Interviewer: The target is ABC-three component system middle component 6, from Bacillota, and the binder is an 86-residue minibinder.

Target sequence: MIINIDREPKYSLYYIGGIILELLNKNHKISIENLYKNVKVMIDENLHIDFLYYSLDWLYILSLIKVNENKVMLC

Starting design: SKRRRRFRRRLRRIRRAARRERRRVRRSGSEEEEERLESGMTLFVRALRERLGSGPNAERAAAFGLSPEEKESALQELADEIEAEL

Here is the predicted structure of the unmutated complex.
Amino acid sequence: MIINIDREPKYSLYYIGGIILELLNKNHKISIENLYKNVKVMIDENLHIDFLYYSLDWLYILSLIKVNENKVMLC
Amino acid sequence: SKRRRRFRRRLRRIRRAARRERRRVRRSGSEEEEERLESGMTLFVRALRERLGSGPNAERAAAFGLSPEEKESALQELADEIEAEL
Repeated sequence: MIINIDREPKYSLYYIGGIILELLNKNHKISIENLYKNVKVMIDENLHIDFLYYSLDWLYILSLIKVNENKVMLC
Repeated sequence: SKRRRRFRRRLRRIRRAARRERRRVRRSGSEEEEERLESGMTLFVRALRERLGSGPNAERAAAFGLSPEEKESALQELADEIEAEL
């Protein structure tokens, strides 16, 4: 079940997803740990990791990314 | 199938969350929040449209219980809906 996001736009799944896609365009394969670090730097150091997972789930369902052994890649 | 129903449910939740978030930001009156949201939506639409004819989209359709055409149609509809919200 997707948890509703009811706060600032920087916690928007659209915005987080867009940032993820930009990072992957520059670095084709990124570990989840490094992706989270980069996303926090670009959005909010206090971003809870659950928002990253929600965004990745969105991108996976939409066939925009794939995940193998903790590495995220563009499809 | 169970996979197809689950995919459709998850997609509906994404669309609902997107509309809810758009309404929240519009009510906030914040130009900064609106710019950030629209930037993300624009990137999302671009990514979706770039992938519509891609091999990975077709290859993964079966994992969700869909034909390649069904998945492509679903992604096209989503892209259209997000774009209409801009």

How does this design sit on the target?

Designer: Every structure here is computed, and the effect of each swap is inferred from a prediction of the interface, with nothing measured. The binder has four helices. Helix 1 lies across target W58 and I61, with binder R10 forming a salt bridge to target D57. Helix 2 sets F44 among target Y14, G17, W58, L59 and L62. Helix 3 reaches target Y60 and C75, while helix 4 rests against target L62 and Y14.

Interviewer: Taking that as the working design, what does A to W at position 18 do?

Designer: It is expected to hurt. Binder A18, in helix 1, lies against target Y14, and the variant has no reliable pose. Tryptophan may be too bulky for that gap.

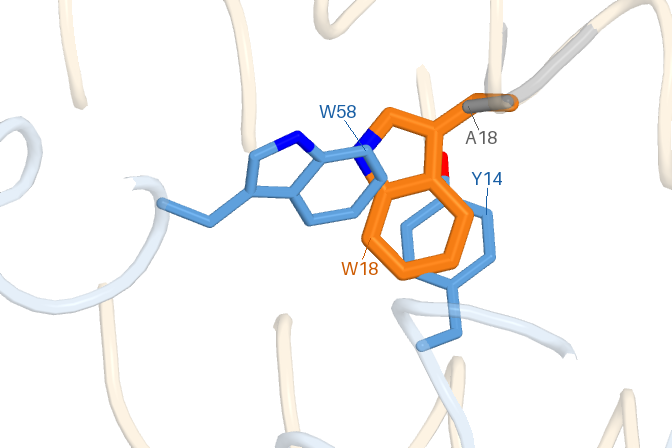
A to W at position 18, overlaid on the earlier pose, with the old side chain gray, the new one orange and target Y14 and W58 blue. Only one of the repeated predictions is pictured each time, with dashes for its possible hydrogen bonds; a bond that most other predictions lack is treated as absent in the text.

Interviewer: And F to L at position 7?

Designer: Predicted affinity falls. In helix 1, F7 covers target I61. Leucine might cover it less fully, though the variant's placement is too uncertain to tell.

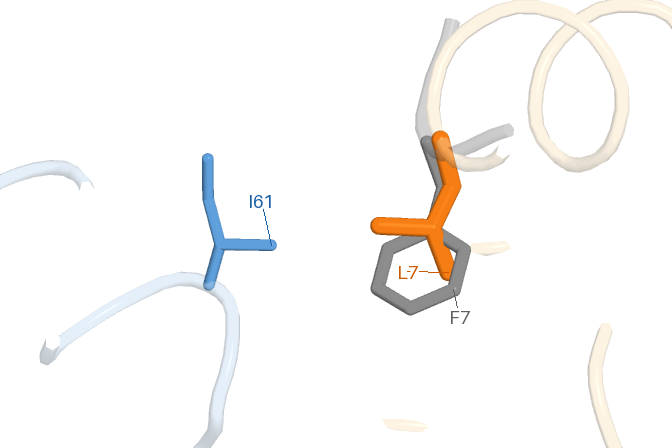
F to L at position 7, overlaid on the earlier pose, beside target I61.

Interviewer: What about I to V at position 82?

Designer: Predicted affinity is about unchanged, so I82 stays. Both side chains reach target Y14 from helix 4. Binder L37 loses contact with target Y14, and binder F44 with target G17, apparently at little cost.

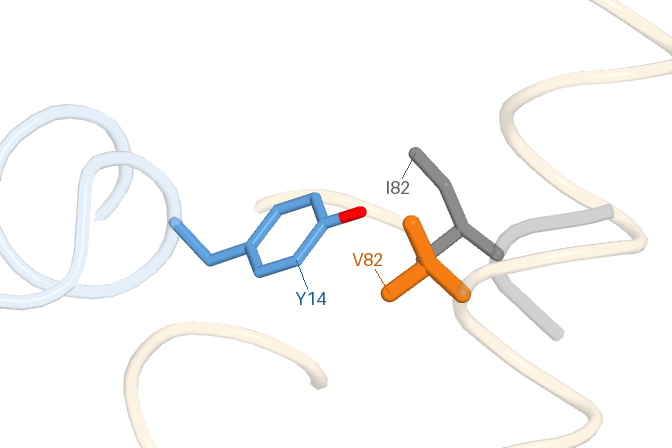
I to V at position 82, beside target Y14.

Interviewer: Suppose E to P at position 21 comes with F to I at position 44.

Designer: The pair is strongly disfavored by the calculation, and no dependable pose emerges. Binder E21 normally meets target S12, and binder F44 fills the central hydrophobic patch. Proline could distort helix 1 and isoleucine could underfill the patch, but their effects can't be separated.

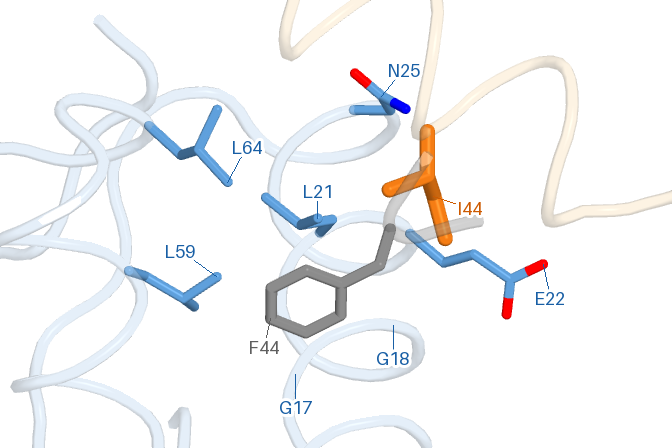
F to I at position 44, overlaid on the earlier pose, near target G17, L21, L59 and L64.

Interviewer: How does L to P at position 75 fare?

Designer: It is predicted to destabilize the complex greatly. Binder L75 rests on target L62, and the variant can't be placed with confidence. Proline lacks a backbone hydrogen-bond donor, so it probably disrupts helix 4.

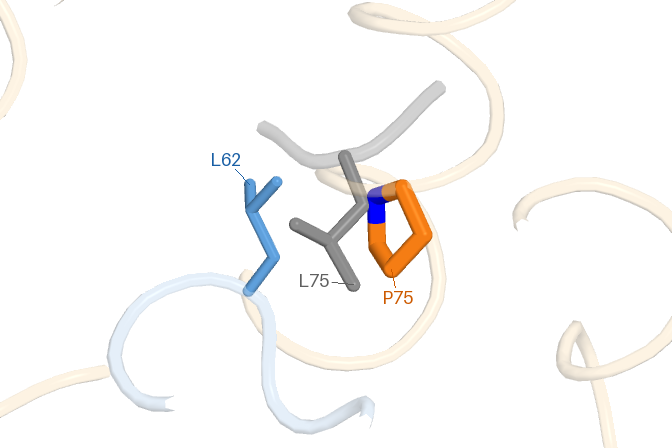
L to P at position 75, beside target L62.

Interviewer: And R to D at position 51?

Designer: That is expected to hurt. From helix 2, R51 lies along target L64 and hydrogen-bonds to the backbone of target C75. The new pose is uncertain, but short, negative aspartate seems poorly suited to either job.

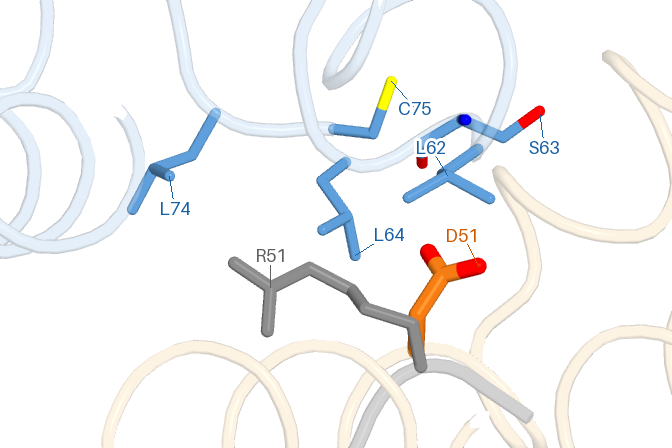
R to D at position 51, near target L64, L74 and C75.

Interviewer: What happens with N to A at position 57?

Designer: Predicted affinity rises, and this becomes the working design. In helix 3, N57 only grazes target L62 and S63, and alanine grazes just S63. Binder F44 also trades target W58 for L64. These contacts hardly explain the gain; alanine's preference for helices might.

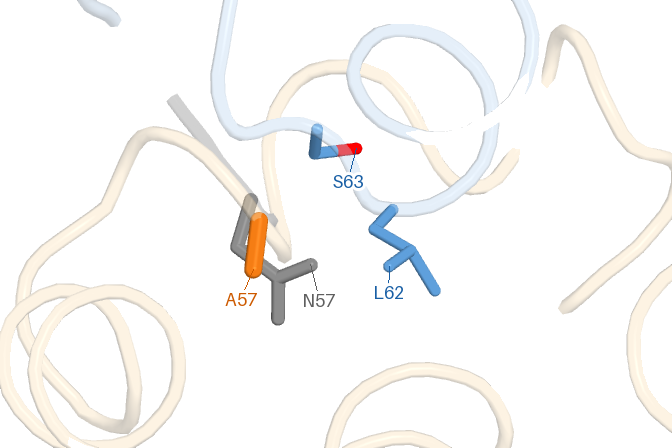
N to A at position 57, near target L62 and S63.

Interviewer: How about I to T at position 14 with R to M at position 24?

Designer: Together they are disfavored by the calculation. Both lie in helix 1. Threonine keeps isoleucine's contact with target W58. Methionine still touches target R7 but gives up arginine's contact with target D6, including a backbone hydrogen bond its side chain cannot donate. Either swap could be responsible.

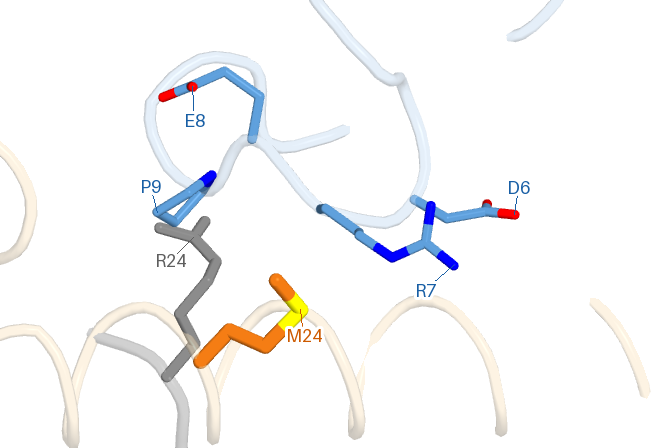
R to M at position 24, near target D6, R7, E8 and P9.

Interviewer: What does L to Y at position 37 do?

Designer: Predicted affinity falls sharply. Binder L37, in helix 2, nestles against target Y14, and the variant finds no convincing pose. A larger, rigid ring may not fit there.

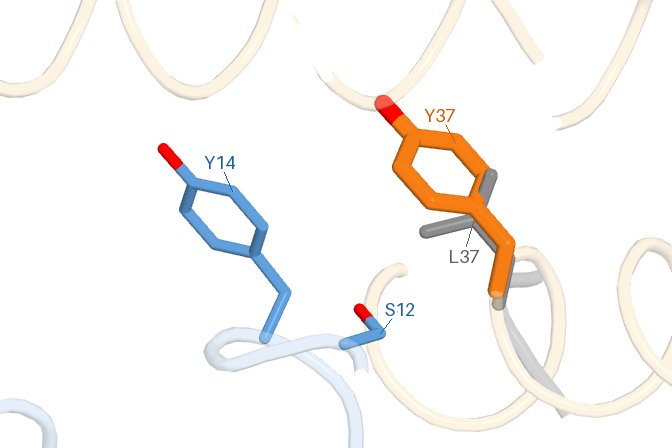
L to Y at position 37, near target S12 and Y14.

Interviewer: And I to H at position 14?

Designer: It is expected to help, and the working design adopts it. Like isoleucine, histidine touches target W58, but it also meets target Y54 and hydrogen-bonds to target D57. A polar ring plausibly suits this border between aromatic and acidic residues. Binder F44 regains target W58 too, although binder A17 loses it.

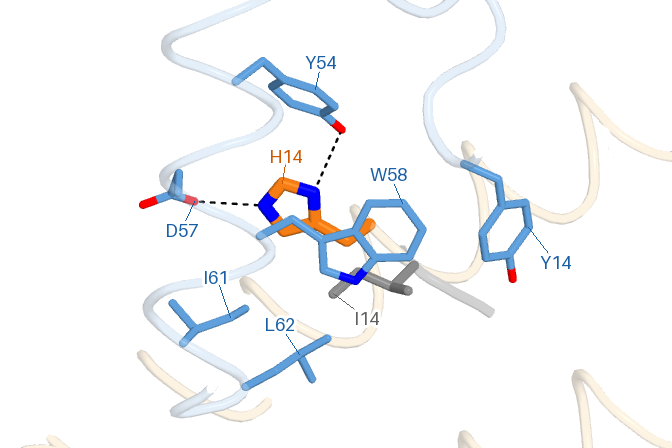
I to H at position 14, among target Y54, D57 and W58.

Interviewer: What about A to V at position 18?

Designer: The calculation disfavors it. Valine keeps alanine's contact with target Y14 and adds target W58, so extra contact is no guarantee of improvement. Given the tryptophan result as well, this spot seems to prefer a small side chain.

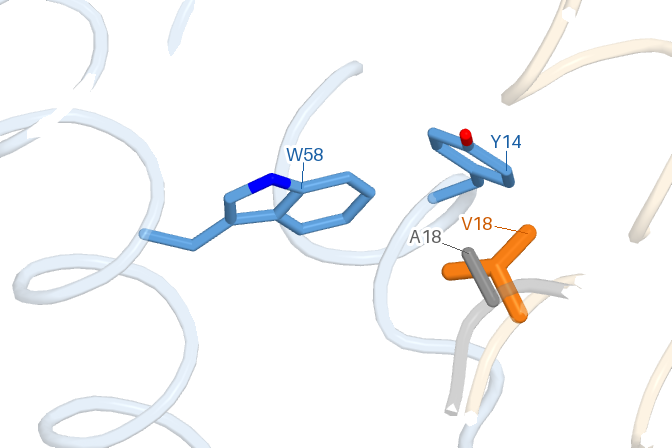
A to V at position 18, beside target Y14 and W58.

Interviewer: How does L to A at position 43 come out?

Designer: It is predicted to stabilize the complex and is carried forward. In helix 2, L43 presses on target G18, whereas alanine only brushes target G18 and L21. Perhaps trimming it lets the helix settle more comfortably, though the contacts don't establish that.

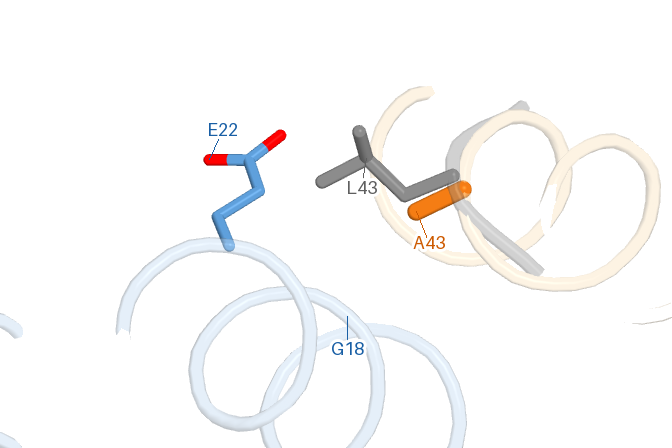
L to A at position 43, near target G18 and E22.

Interviewer: And M to F at position 41?

Designer: That is expected to hurt badly. Either side chain reaches target Y14 from helix 2. Some contacts appear elsewhere, but binder A18 loses target W58, binder R20 loses target D6, and binder E21 loses its hydrogen bond to the backbone of target L13. The stiff ring may be shifting how helix 1 sits.

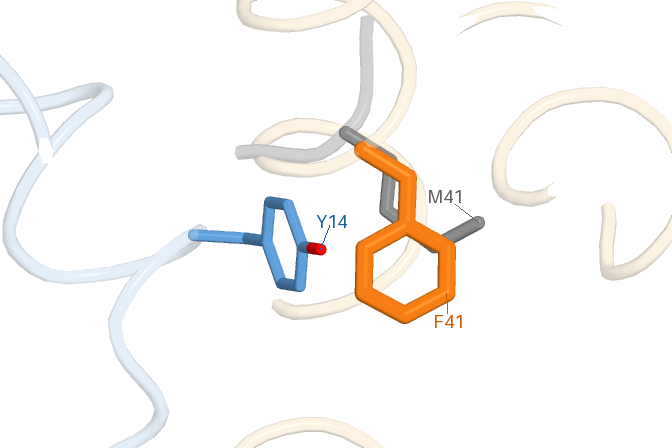
M to F at position 41, beside target Y14.

Interviewer: What follows from I to M at position 82?

Designer: A large fall in predicted affinity. Contact with target Y14 persists, yet binder A18 again leaves target W58, and binder E21 loses the same hydrogen bond. Since valine was tolerated earlier, a compact, branched side chain may fit better than a long one.

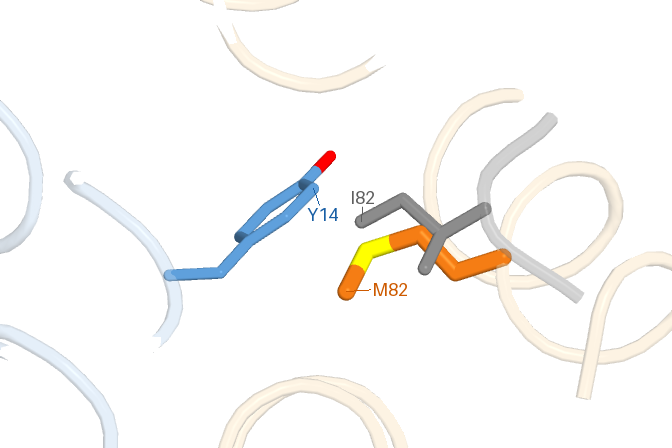
I to M at position 82, beside target Y14.

Interviewer: Take R to A at position 36 together with G to A at position 40.

Designer: This helix 2 pair is heavily disfavored by the calculation. Binder R36 lies against target Y15, which its replacement scarcely reaches. Binder A40 now meets that tyrosine, which glycine only skimmed. Lost coverage or new crowding could be the cause.

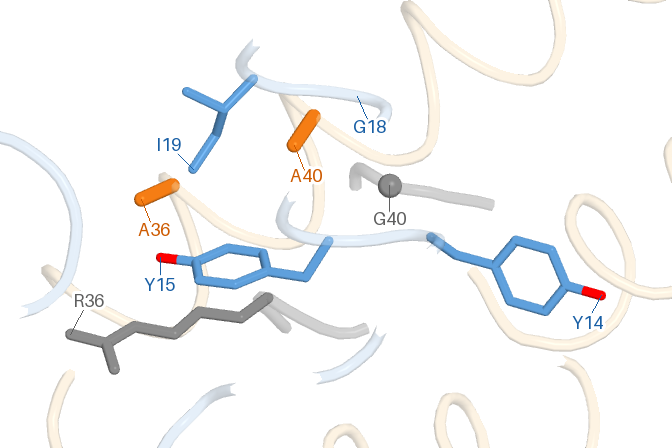
R to A at position 36 and G to A at position 40, near target Y14, Y15 and G18.

Interviewer: And R to V at position 36, alone?

Designer: Predicted affinity falls steeply. Valine still touches target Y15, but helix 1 loses contacts with target D6 and P9 and a hydrogen bond to target L13. Both variants at this position are consistent with arginine's long reach helping to seat the binder.

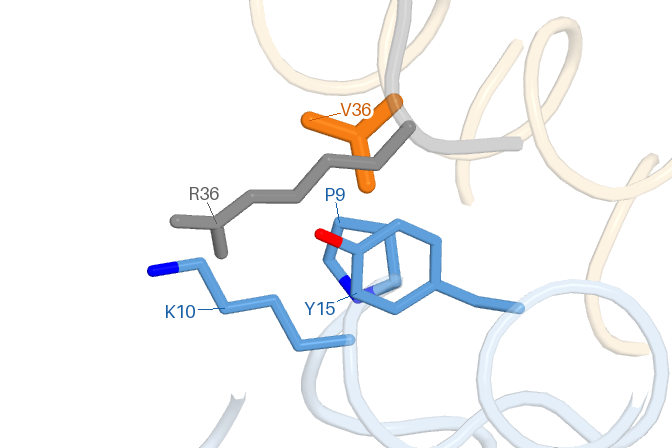
R to V at position 36, near target P9, K10 and Y15.

Interviewer: What about M to H at position 41?

Designer: It is predicted to destabilize the complex severely, leaving no trustworthy pose. With both rings faring poorly here, methionine's flexible, nonpolar chain seems the better match for target Y14.

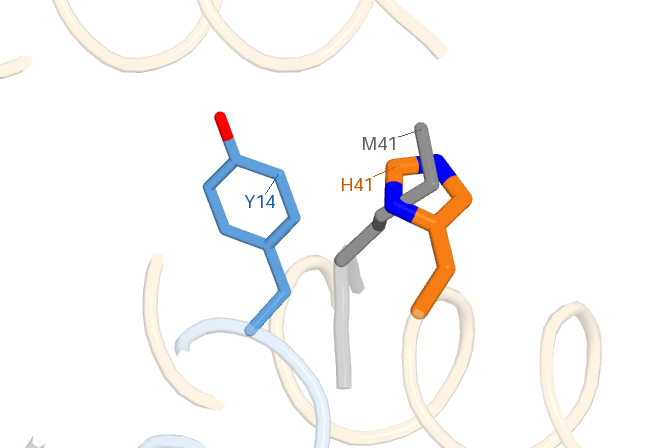
M to H at position 41, beside target Y14.

Interviewer: How does L to F at position 37 fare?

Designer: It is expected to hurt a great deal. Leucine's contact with target Y14 disappears, and phenylalanine finds no lasting partner on the target. That suggests tyrosine's trouble here also came from the ring's size or shape.

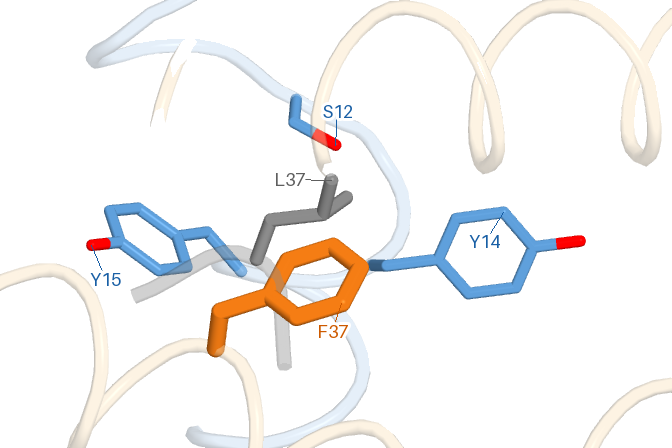
L to F at position 37, near target S12, Y14 and Y15.

Interviewer: And S to R at position 39 with A to E at position 63?

Designer: The pair is favored by the calculation and joins the working design. Neither original residue consistently touches the target. From helix 2, R39 now lies against target Y15 and forms a salt bridge with target E22. From helix 3, E63 hydrogen-bonds to target Y60. Binder E21 also gains a hydrogen bond to the backbone of target Y14. Longer, charged side chains seem to reach partners at the rim, though neither swap can be credited alone.

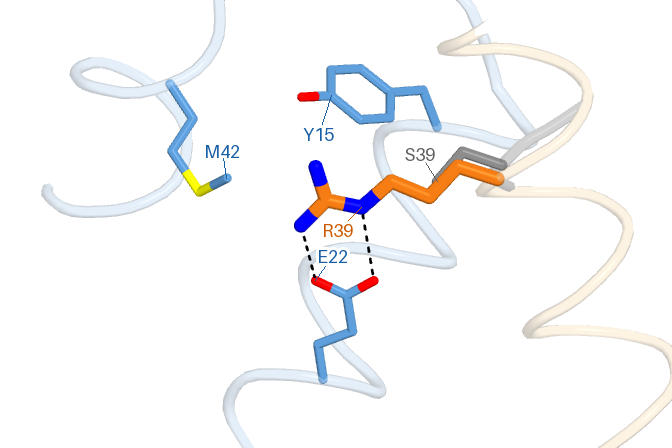
S to R at position 39, near target Y15, E22 and M42.

Interviewer: Which design comes out best overall?

Designer: That working design: SKRRRRFRRRLRRHRRAARRERRRVRRSGSEEEEERLERGMTAFVRALRERLGSGPAAERAAEFGLSPEEKESALQELADEIEAEL

It carries I to H at position 14, S to R at 39, L to A at 43, N to A at 57 and A to E at 63. The calculation favors it far above the start and models its interface with confidence.

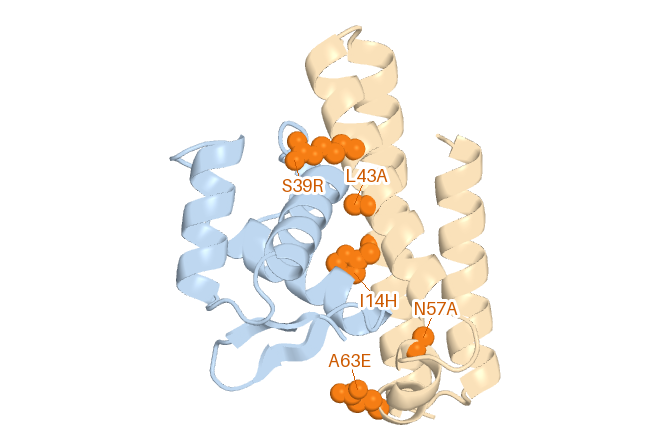
The final complex, with the target pale blue, the binder pale orange and side chains that differ from the start as orange spheres.

Interviewer: So what does this target want from a binder?

Designer: The predictions favor a closely fitted hydrophobic center. Binder F44 occupies the patch around target W58 and L62, supported by binder L48, L75 and L78, while binder F7 covers target I61. Around target Y14, shape appears critical: the binder does best with small A18, nonaromatic L37, flexible M41 and a compact, branched residue at 82.

Toward the edges, they favor polar side chains that reach a partner: binder H14 for target D57, binder R36 along target Y15, and binder R51 for the backbone of target C75. Binder R39 and E63 are favored as a pair, meeting target E22 and Y60. At binder positions 43 and 57, alanine is preferred despite making little contact.

They argue against added bulk around target Y14, shortening the arginines at binder positions 36 and 51, and putting proline into the contacting helices.